# Side-chain changes in a minibinder against an archaeal PAS domain protein

A tyrosine projects from a helix of the target, a PAS domain-containing protein from Thermoplasmata, and meets both of the first two helices of an 84-residue minibinder. Nothing here has been measured in a laboratory: the structures are computed, and each effect is judged from the predicted interface.

Target sequence: MVVTESVGRMHIENDILQDESTEGIFILNADGNLVHLNKRAALFFGKKYDEIKDKPFMSIVPEKERTKIYSNYSHLFNGKGIRYSIQKYIYGRKAAFEININPIIQNNKTIMFVGTIKDITHIEEMKAEARRAFLREKIFRESVAHHFFNPLVIARGYVQLVMDDMPESDKKKRLEAAKIAIGRIEAVVSNVIKNGDIRE

Starting binder sequence: SRLLRHLRDLRRLVMEHLRRGGGPDDMPAARFGLQIFVGVNEPEDPPTAEERAVVRRTRAARDQFEFLRHLDELIELVRRRTGE

The predicted pose of the binder on its target:
């Protein structure tokens, strides 16, 4: 613990007790050791502050989650943060969390790191639902193309072949009207495939 | 080993930072990186007592040049232990 942070540590502890944030917050000193956390962060880690005070951050991270932390480590050299996500069971439910660890820079030097823990379960569920809906719609459009568009093209082609051998007549005019109607249906099907719009 | 690869990655990142004109006395990122890479590997490849002593000296380095010198010592110890 650096002496210059002792007054700041006391003030931060009081702020944590008054914190009404829905996000977990923790603070690491310049050595990467834990010096503060709020109630939400304590719940996330499953540990009280007194159990983890002044311990290296990596020692409080479960072993299975440690490999996820270093993926963005190089960003710290550019004054950027580490971002990663995990899945965790809390109260018997699977939840997803996004963790950010950002350096705090003063006088062109990093003086501490601030960590945030955001519950992203709802966001991840919404993204998964949107992805499934998009894929389902795409498969449906492809099925429509296969089952409708191809037979329509074949039907229009055979009508044209018959018409090619016919003299001008009322019967030929009726076949041409049928071919035009088939072509209009093809246009609607093509638009549904391309744009999801039933119009021509 | 994964530890050896990670320590070499850390070495490369510190070297790249210095080559780009980065400040050699901004030590917290390098120290945190050492903590991260050792900590990720500790369950499967715990450091020996001698390696831990070098880790302490590396963390205590006053600048990134001294950090690299001690990191190279650590890399050599791990390399010999793992037979690489």
């Amino acid at each position: 613990m650096v002496v210059t942070e002792s007054v700041g540590r006391m003030h931060i502890e009081n702020d944590i007790l008054q914190d009404e944030s829905t996000e977990g917050i923790f603070i690491l000193n310049a050595d990467g050791n834990l010096v503060h956390l709020n109630k939400r962060a304590a719940l996330f880690f499953g540990k009280k502050y007194d159990e983890i005070k002044d311990k290296p951050f990596m020692s409080i991270v479960p072993e299975k989650e440690r490999t996820k932390i270093y993926s963005n480590y190089s960003h710290l050299f550019n004054g950027k943060g580490i971002r990663y996500s995990i899945q965790k069971y809390i109260y018997g439910r699977k939840a997803a969390f996004e963790i950010n660890i950002n350096p705090i820079i003063q006088n062109n030097k990093t003086i501490m790191f601030v960590g945030t823990i955001k519950d992203i379960t709802h966001i991840e569920e919404m993204k998964a639902e949107a992805r499934r809906a998009f894929l389902r719609e795409k498969i449906f459009r492809e099925s429509v193309a296969h089952h409708f568009f191809n037979p329509l093209v074949i039907a229009r082609g055979y009508v044209q072949l018959v018409m090619d051998d016919m003299p001008e007549s009322d019967k030929k005019k009726r076949l041409e009207a049928a071919k035009i109607a088939i072509g209009r249906i093809e246009a609607v099907v093509s638009n549904v495939i391309k744009n999801g719009d039933i119009r021509e | 080993s994964r530890l050896l690869r990670h320590l070499r990655d850390l070495r490369r990142l510190v070297m790249e930072h210095l080559r780009r004109g980065g400040g050699p006395d901004d030590m917290p990122a390098a120290r945190f990186g050492l903590q991260i890479f050792v900590g990720v590997n500790e369950p499967e490849d715990p450091p020996t007592a001698e390696e831990r002593a070098v880790v302490r000296r590396t963390r205590a380095a006053r600048d990134q040049f001294e950090f690299l010198r001690h990191l190279d010592e650590l890399i050599e110890l791990v390399r010999r232990r793992t037979g690489e």

That tyrosine, Tyr73, forms an aromatic ridge with target Tyr70 and Phe77. Binder helix 1 lies along the ridge, while helix 2 also reaches a neighboring hydrophobic pocket. Each step mutates the current lead, which is initially the starting design.

## Step 1: P28A+G33A+F37V

P28A+G33A+F37V is strongly disfavored by the calculation. In helix 2 of the current lead, Pro28 rests against target Ala30, Thr110 and Phe113, Gly33 grazes target Tyr73, and Phe37 lies against target Tyr70 and Tyr73. The variant cannot be placed reliably. Lost aromatic packing or crowding at position 33 could be responsible, but the three effects are not separable.

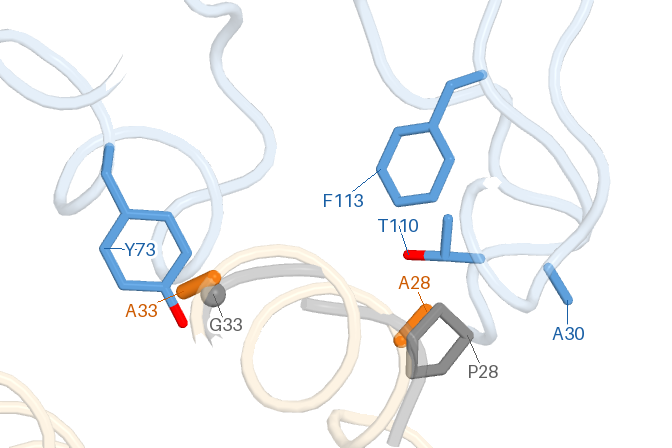
P28A and G33A overlaid on the earlier pose near target Ala30, Tyr73, Thr110 and Phe113, with old side chains gray, new ones orange and target residues blue. In every panel, a dashed line is a polar contact in that particular model; the text goes by what most predictions agree on, which may be fewer bonds.

## Step 2: F32E

F32E is predicted to be very harmful. Binder Phe32, on helix 2, occupies the pocket formed by target Leu28, Gly32, Phe57, Leu76 and Phe113. With glutamate there, no dependable binding arrangement emerges, probably because a charge is costly to bury among nonpolar groups.

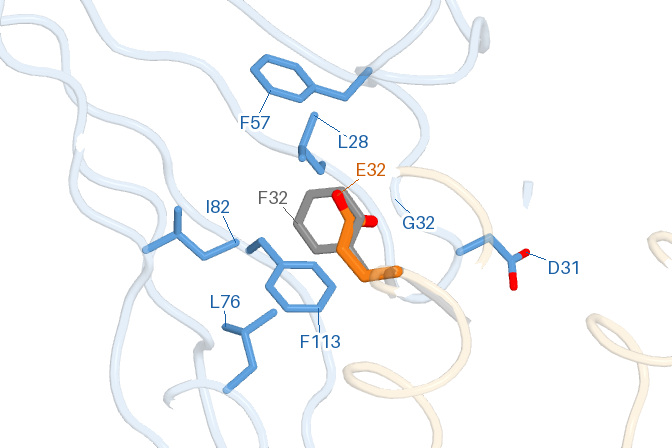
F32E overlaid on the earlier pose, near target Leu28, Phe57, Leu76 and Phe113.

## Step 3: F32I

With F32I, predicted affinity is much lower. Isoleucine keeps this binder position hydrophobic, yet the placement on the target again becomes uncertain. The pocket apparently needs the reach and flat shape of a ring, which a shorter, branched side chain cannot supply.

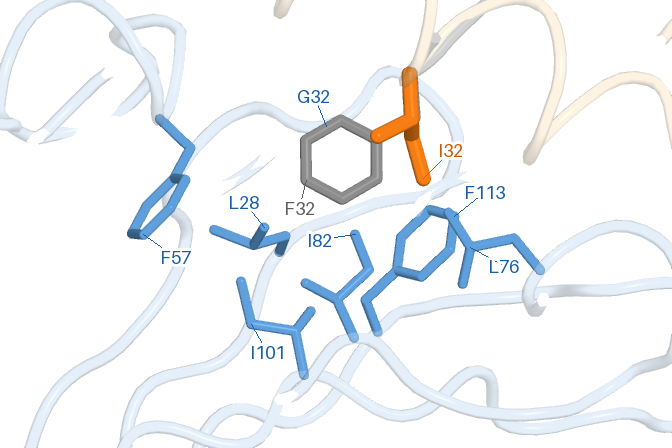
F32I superimposed on the earlier pose, among target Leu28, Phe57, Leu76, Ile101 and Phe113.

## Step 4: H6R+Q35S

The modelled interface deteriorates sharply with H6R+Q35S. In the current lead, His6 of helix 1 leans on target Tyr70. Gln35 of helix 2 hydrogen-bonds to the target backbone at Asp31, Gly32, Phe57 and Met58. Serine is probably too short to span this network, although the variant has no trustworthy pose and the arginine may also contribute.

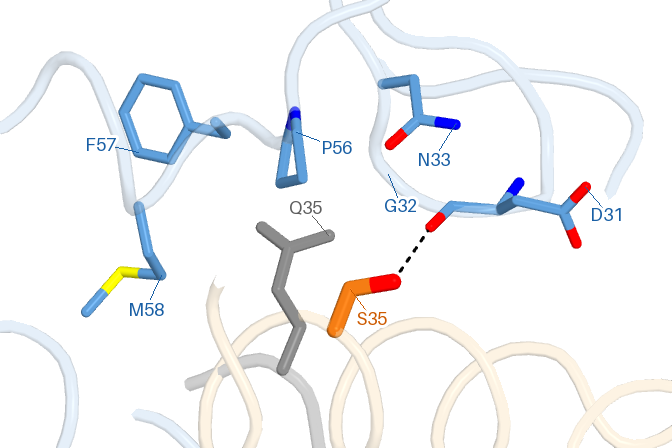
Q35S beside target Asp31, Gly32, Phe57 and Met58.

## Step 5: L10N+F32S

The calculation heavily disfavors L10N+F32S. Two hydrophobic binder residues become polar: Leu10, which sits on helix 1 against target Tyr73, and the pocket-filling Phe32. No convincing complex results. Given the single mutations at position 32, emptying the pocket may be explanation enough, leaving the effect of L10N unknown.

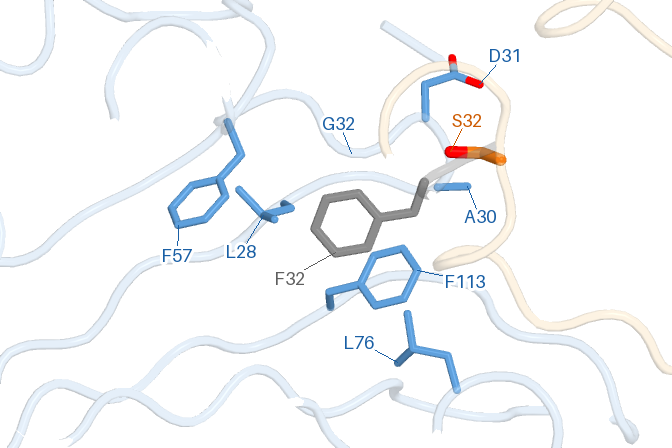
F32S overlaid on the earlier pose, with target Leu28, Phe57, Leu76 and Phe113.

## Step 6: Q35S+G39Y

Q35S+G39Y gives far lower predicted affinity. Besides shortening binder Gln35, it adds a ring at Gly39, where the backbone of helix 2 comes close enough to hydrogen-bond with target Arg66. The variant's position is unresolved, so lost hydrogen bonds and steric crowding both remain plausible causes.

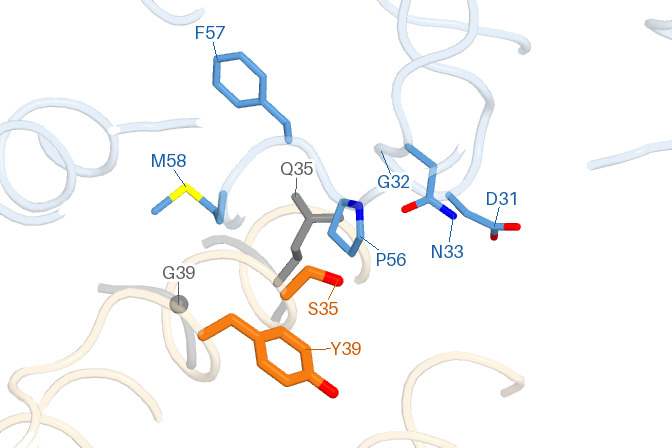
Q35S+G39Y laid onto the earlier pose, near target Asp31, Gly32, Phe57 and Met58.

## Step 7: H17W+G23D+A29P

H17W+G23D+A29P is favored by the calculation and becomes the current lead. On helix 1, Trp17 lies against target Phe77, as histidine did. In the binder loop, Asp23 forms a salt bridge with target Lys109, where glycine had no lasting contact. Binder Pro29 retains the backbone hydrogen bond to target Tyr73 and the contact with Phe77, while exchanging target Leu76 for Thr110.

Elsewhere, binder Leu13 gains contact with target Phe77, and binder Asp26 with target Lys109. Proline may stiffen the start of helix 2 while the new charge steadies the loop, but no mutation can be credited individually.

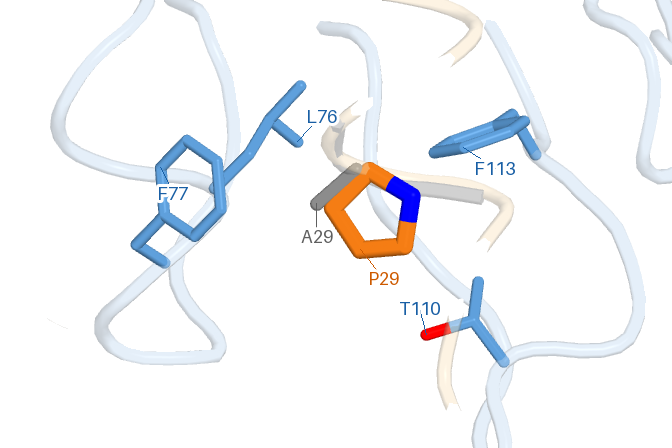
A29P beside target Leu76, Phe77, Thr110 and Phe113.

## Step 8: W17Y+F32E

W17Y+F32E is predicted to do severe harm. Tyrosine preserves an aromatic ring at the binder position facing target Phe77, whereas glutamate again replaces the ring in the hydrophobic pocket. The binder loses its well-defined placement, most likely through F32E, which has the same effect alone in step 2.

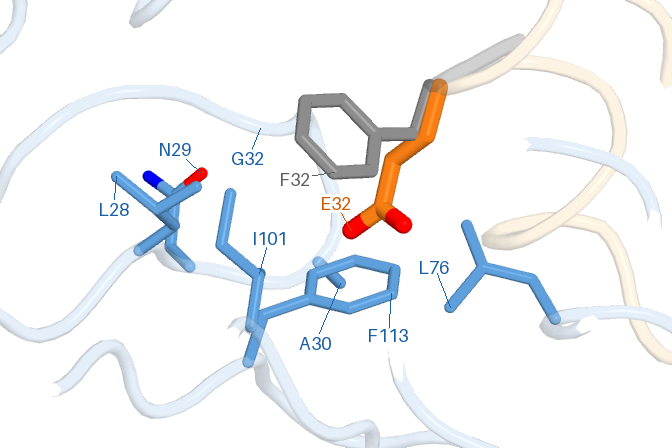
F32E superimposed on the earlier pose, near target Leu28, Leu76, Ile101 and Phe113.

## Step 9: G39W

Under G39W, the modelled interface deteriorates greatly. Binder Gly39 offers its backbone to target Arg66, and with tryptophan in its place no reliable pose remains. This single mutation suggests that helix 2 passes too close to the target to accommodate a large ring, which also fits the tyrosine of step 6.

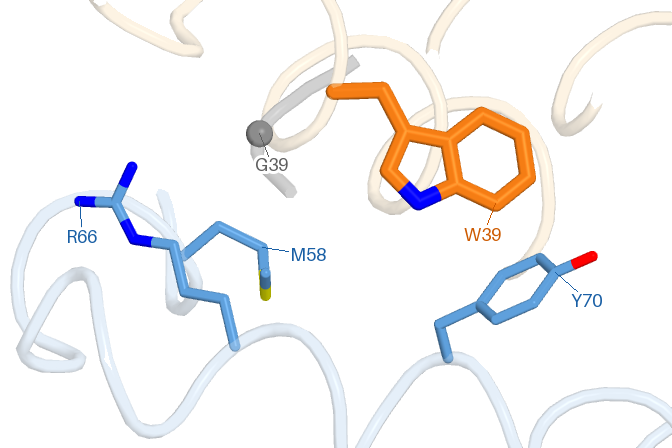
G39W overlaid on the earlier pose, with target Met58, Arg66 and Tyr70.

## Step 10: H6L+P28I

Predicted affinity is far lower for H6L+P28I. The mutations replace binder His6, against target Tyr70, and binder Pro28, against target Ala30, Thr110 and Phe113. The resulting complex is too uncertain to show new contacts. Branched isoleucine may fit poorly at the start of helix 2, or leucine may be a poor substitute for the histidine ring.

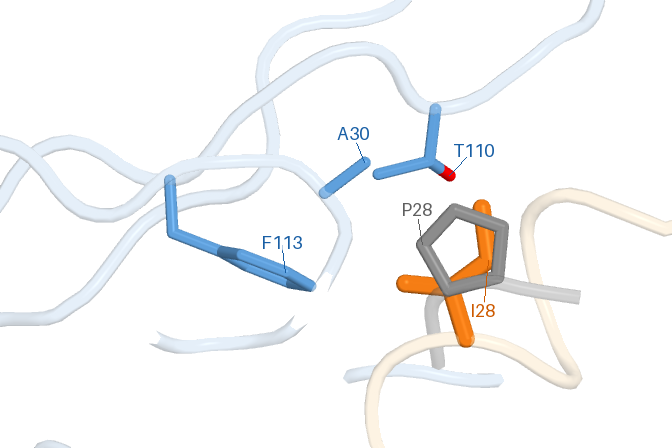
P28I laid onto the earlier pose, beside target Ala30, Thr110 and Phe113.

## Step 11: W17H+P28A

W17H+P28A is predicted to be helpful and is carried forward. The restored binder His17 still touches target Phe77, and binder Ala28 keeps proline's partners, target Ala30, Thr110 and Phe113. Binder Leu10 now reaches target Phe77, while the salt bridge between binder Asp23 and target Lys109 disappears.

These contacts do not clearly explain the gain. The result does indicate that tryptophan is dispensable at position 17, and it suggests that G33A or F37V caused the loss in step 1, although the background differs.

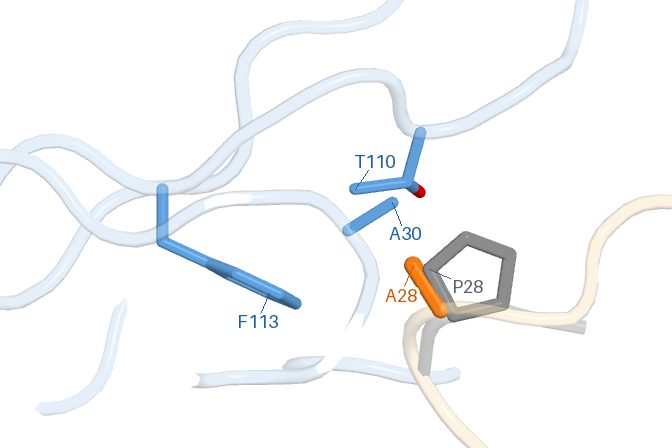
P28A with target Ala30, Thr110 and Phe113.

## Step 12: L13N

The modelled interface improves with L13N, which joins the current lead. On helix 1, leucine made only packing contacts, with target Tyr73, Ser74 and Phe77. Asparagine stays against both rings and adds a hydrogen bond to Tyr73. The backbones of binder Asp9 and Leu10 also gain hydrogen bonds to that tyrosine, and binder Ala30 meets target Phe77, though Asp9 gives up a hydrogen bond to target Tyr70.

The amide probably suits this spot because a partly buried tyrosine hydroxyl needs polar partners, which a leucine side chain cannot provide.

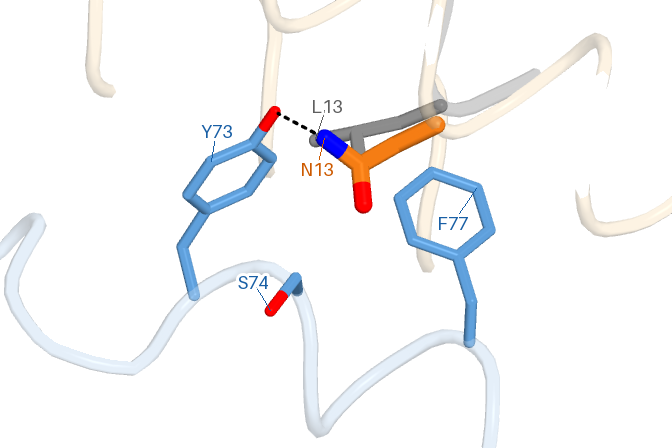
L13N beside target Tyr73, Ser74 and Phe77.

## Step 13: F37R+Q64G

F37R+Q64G is strongly disfavored in the calculation. Binder Phe37 lay against target Tyr70 and Tyr73, but arginine finds no stable partner. Gln64 of helix 4 only brushed target Phe77, and glycine loses even that. The binder shifts, and its Asp9, Leu10 and Asn13 lose hydrogen bonds to target Tyr73. Removal of the phenyl ring seems the likelier cause, though glycine could also weaken helix 4.

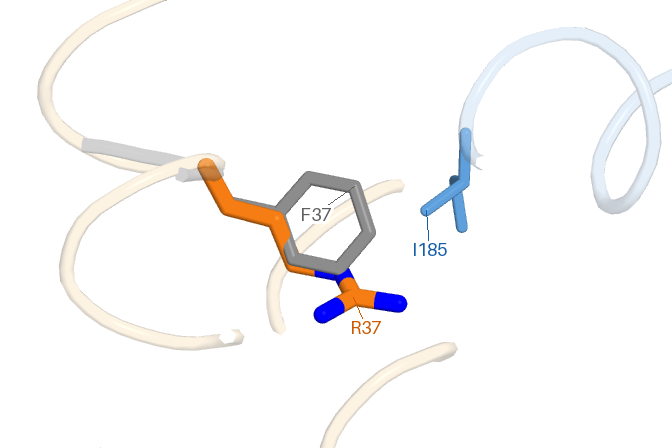
F37R with target Ile185, the old binder laid onto the new pose.

## Step 14: D9T+V14S+P29W

D9T+V14S+P29W lowers predicted affinity substantially. On helix 1, Asp9 hydrogen-bonded to target Tyr73 and Val14 touched target Phe77; neither replacement holds a consistent contact. Binder Trp29 keeps target Phe77 but loses Leu76 and Thr110. Hydrogen bonds also vanish from binder Leu10 and Asn13 to target Tyr73, and from binder Asp26 to the side chain of target Thr110. A new one between binder His6 and target Tyr70 apparently cannot offset such widespread losses.

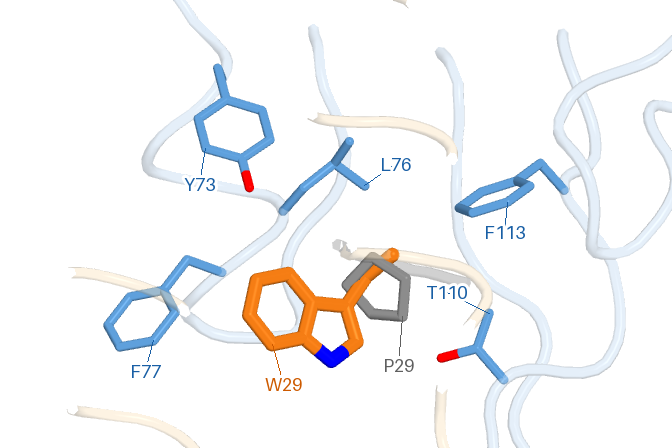
P29W among target Tyr73, Leu76, Phe77, Thr110 and Phe113.

## Step 15: D9W+P29N+P43W

The prediction for D9W+P29N+P43W is one of considerable harm. Binder Trp9 only skims target Tyr70 and Ser74, abandoning aspartate's bonds to Tyr73. Trp43, on helix 2, loses proline's contact with target Glu63. Binder Asn29 makes hydrogen bonds to target Tyr73 and the Leu76 backbone but no longer touches Thr110. Meanwhile, binder Leu10 and Asn13 lose their bonds to target Tyr73, and binder Val14 leaves target Phe77. A loosened helix 1 may account for the decline, without implicating any one mutation.

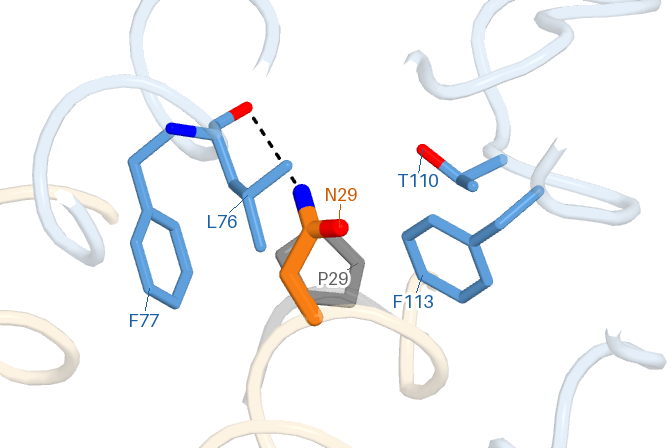
P29N beside target Leu76, Phe77, Thr110 and Phe113.

## Step 16: V14L+D23L

With V14L+D23L, the modelled interface deteriorates markedly. Binder Leu14 still contacts target Phe77, while loop residue 23 moves from target Lys109 to Asn108. The binder's Asp9 backbone and Asn13 lose hydrogen bonds to target Tyr73, and its Pro29 parts from target Thr110. Either extra bulk at position 14 or the loss of charge in the loop could disturb these nearby contacts.

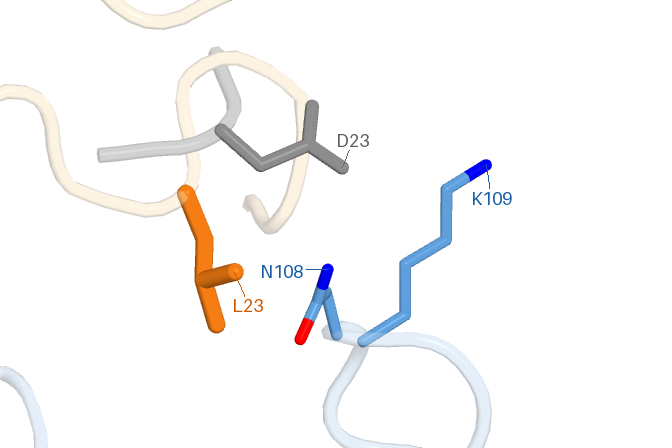
D23L with target Asn108 and Lys109.

## The combined design: L13N+G23D+P28A+A29P

The best design overall is that of step 12. It carries L13N+G23D+P28A+A29P relative to the start, is far more favored by the calculation, and has a confidently predicted interface.

Final binder sequence: SRLLRHLRDLRRNVMEHLRRGGDPDDMAPARFGLQIFVGVNEPEDPPTAEERAVVRRTRAARDQFEFLRHLDELIELVRRRTGE

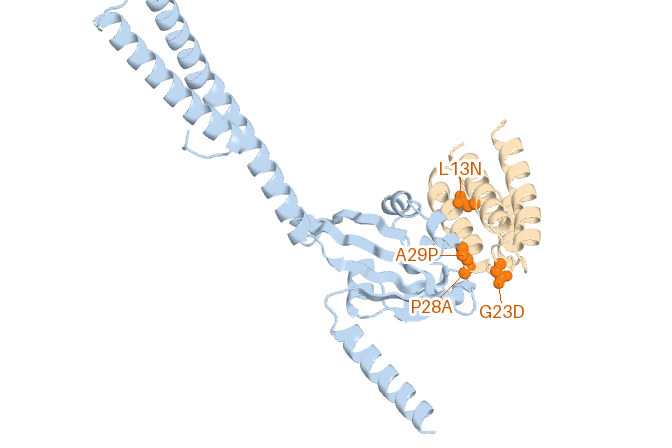
The whole final complex, with the target pale blue, the binder pale orange and side chains that differ from the start as orange spheres.

## What the target asks of a binder

On binder helix 2, the predictions favor phenylalanine at position 32 for the hydrophobic pocket and glycine at 39 beside target Arg66. Combined mutations suggest, less directly, keeping Gln35 to bond with the target backbone and Phe37 to cover target Tyr70 and Tyr73. Compact residues, alanine at 28 and proline at 29, suit the start of this helix.

On helix 1, the favored arrangement gives target Tyr73 polar partners, notably binder Asn13 and probably Asp9, while binder Val14 and His17 rest against target Phe77. The best design also places loop residues Asp23 and Asp26 near target Lys109 and Thr110.

The predictions argue against charged, small or branched replacements at binder position 32, large rings at 39, and combinations that strip aromatic packing from the ridge or break the hydrogen bonds around target Tyr73.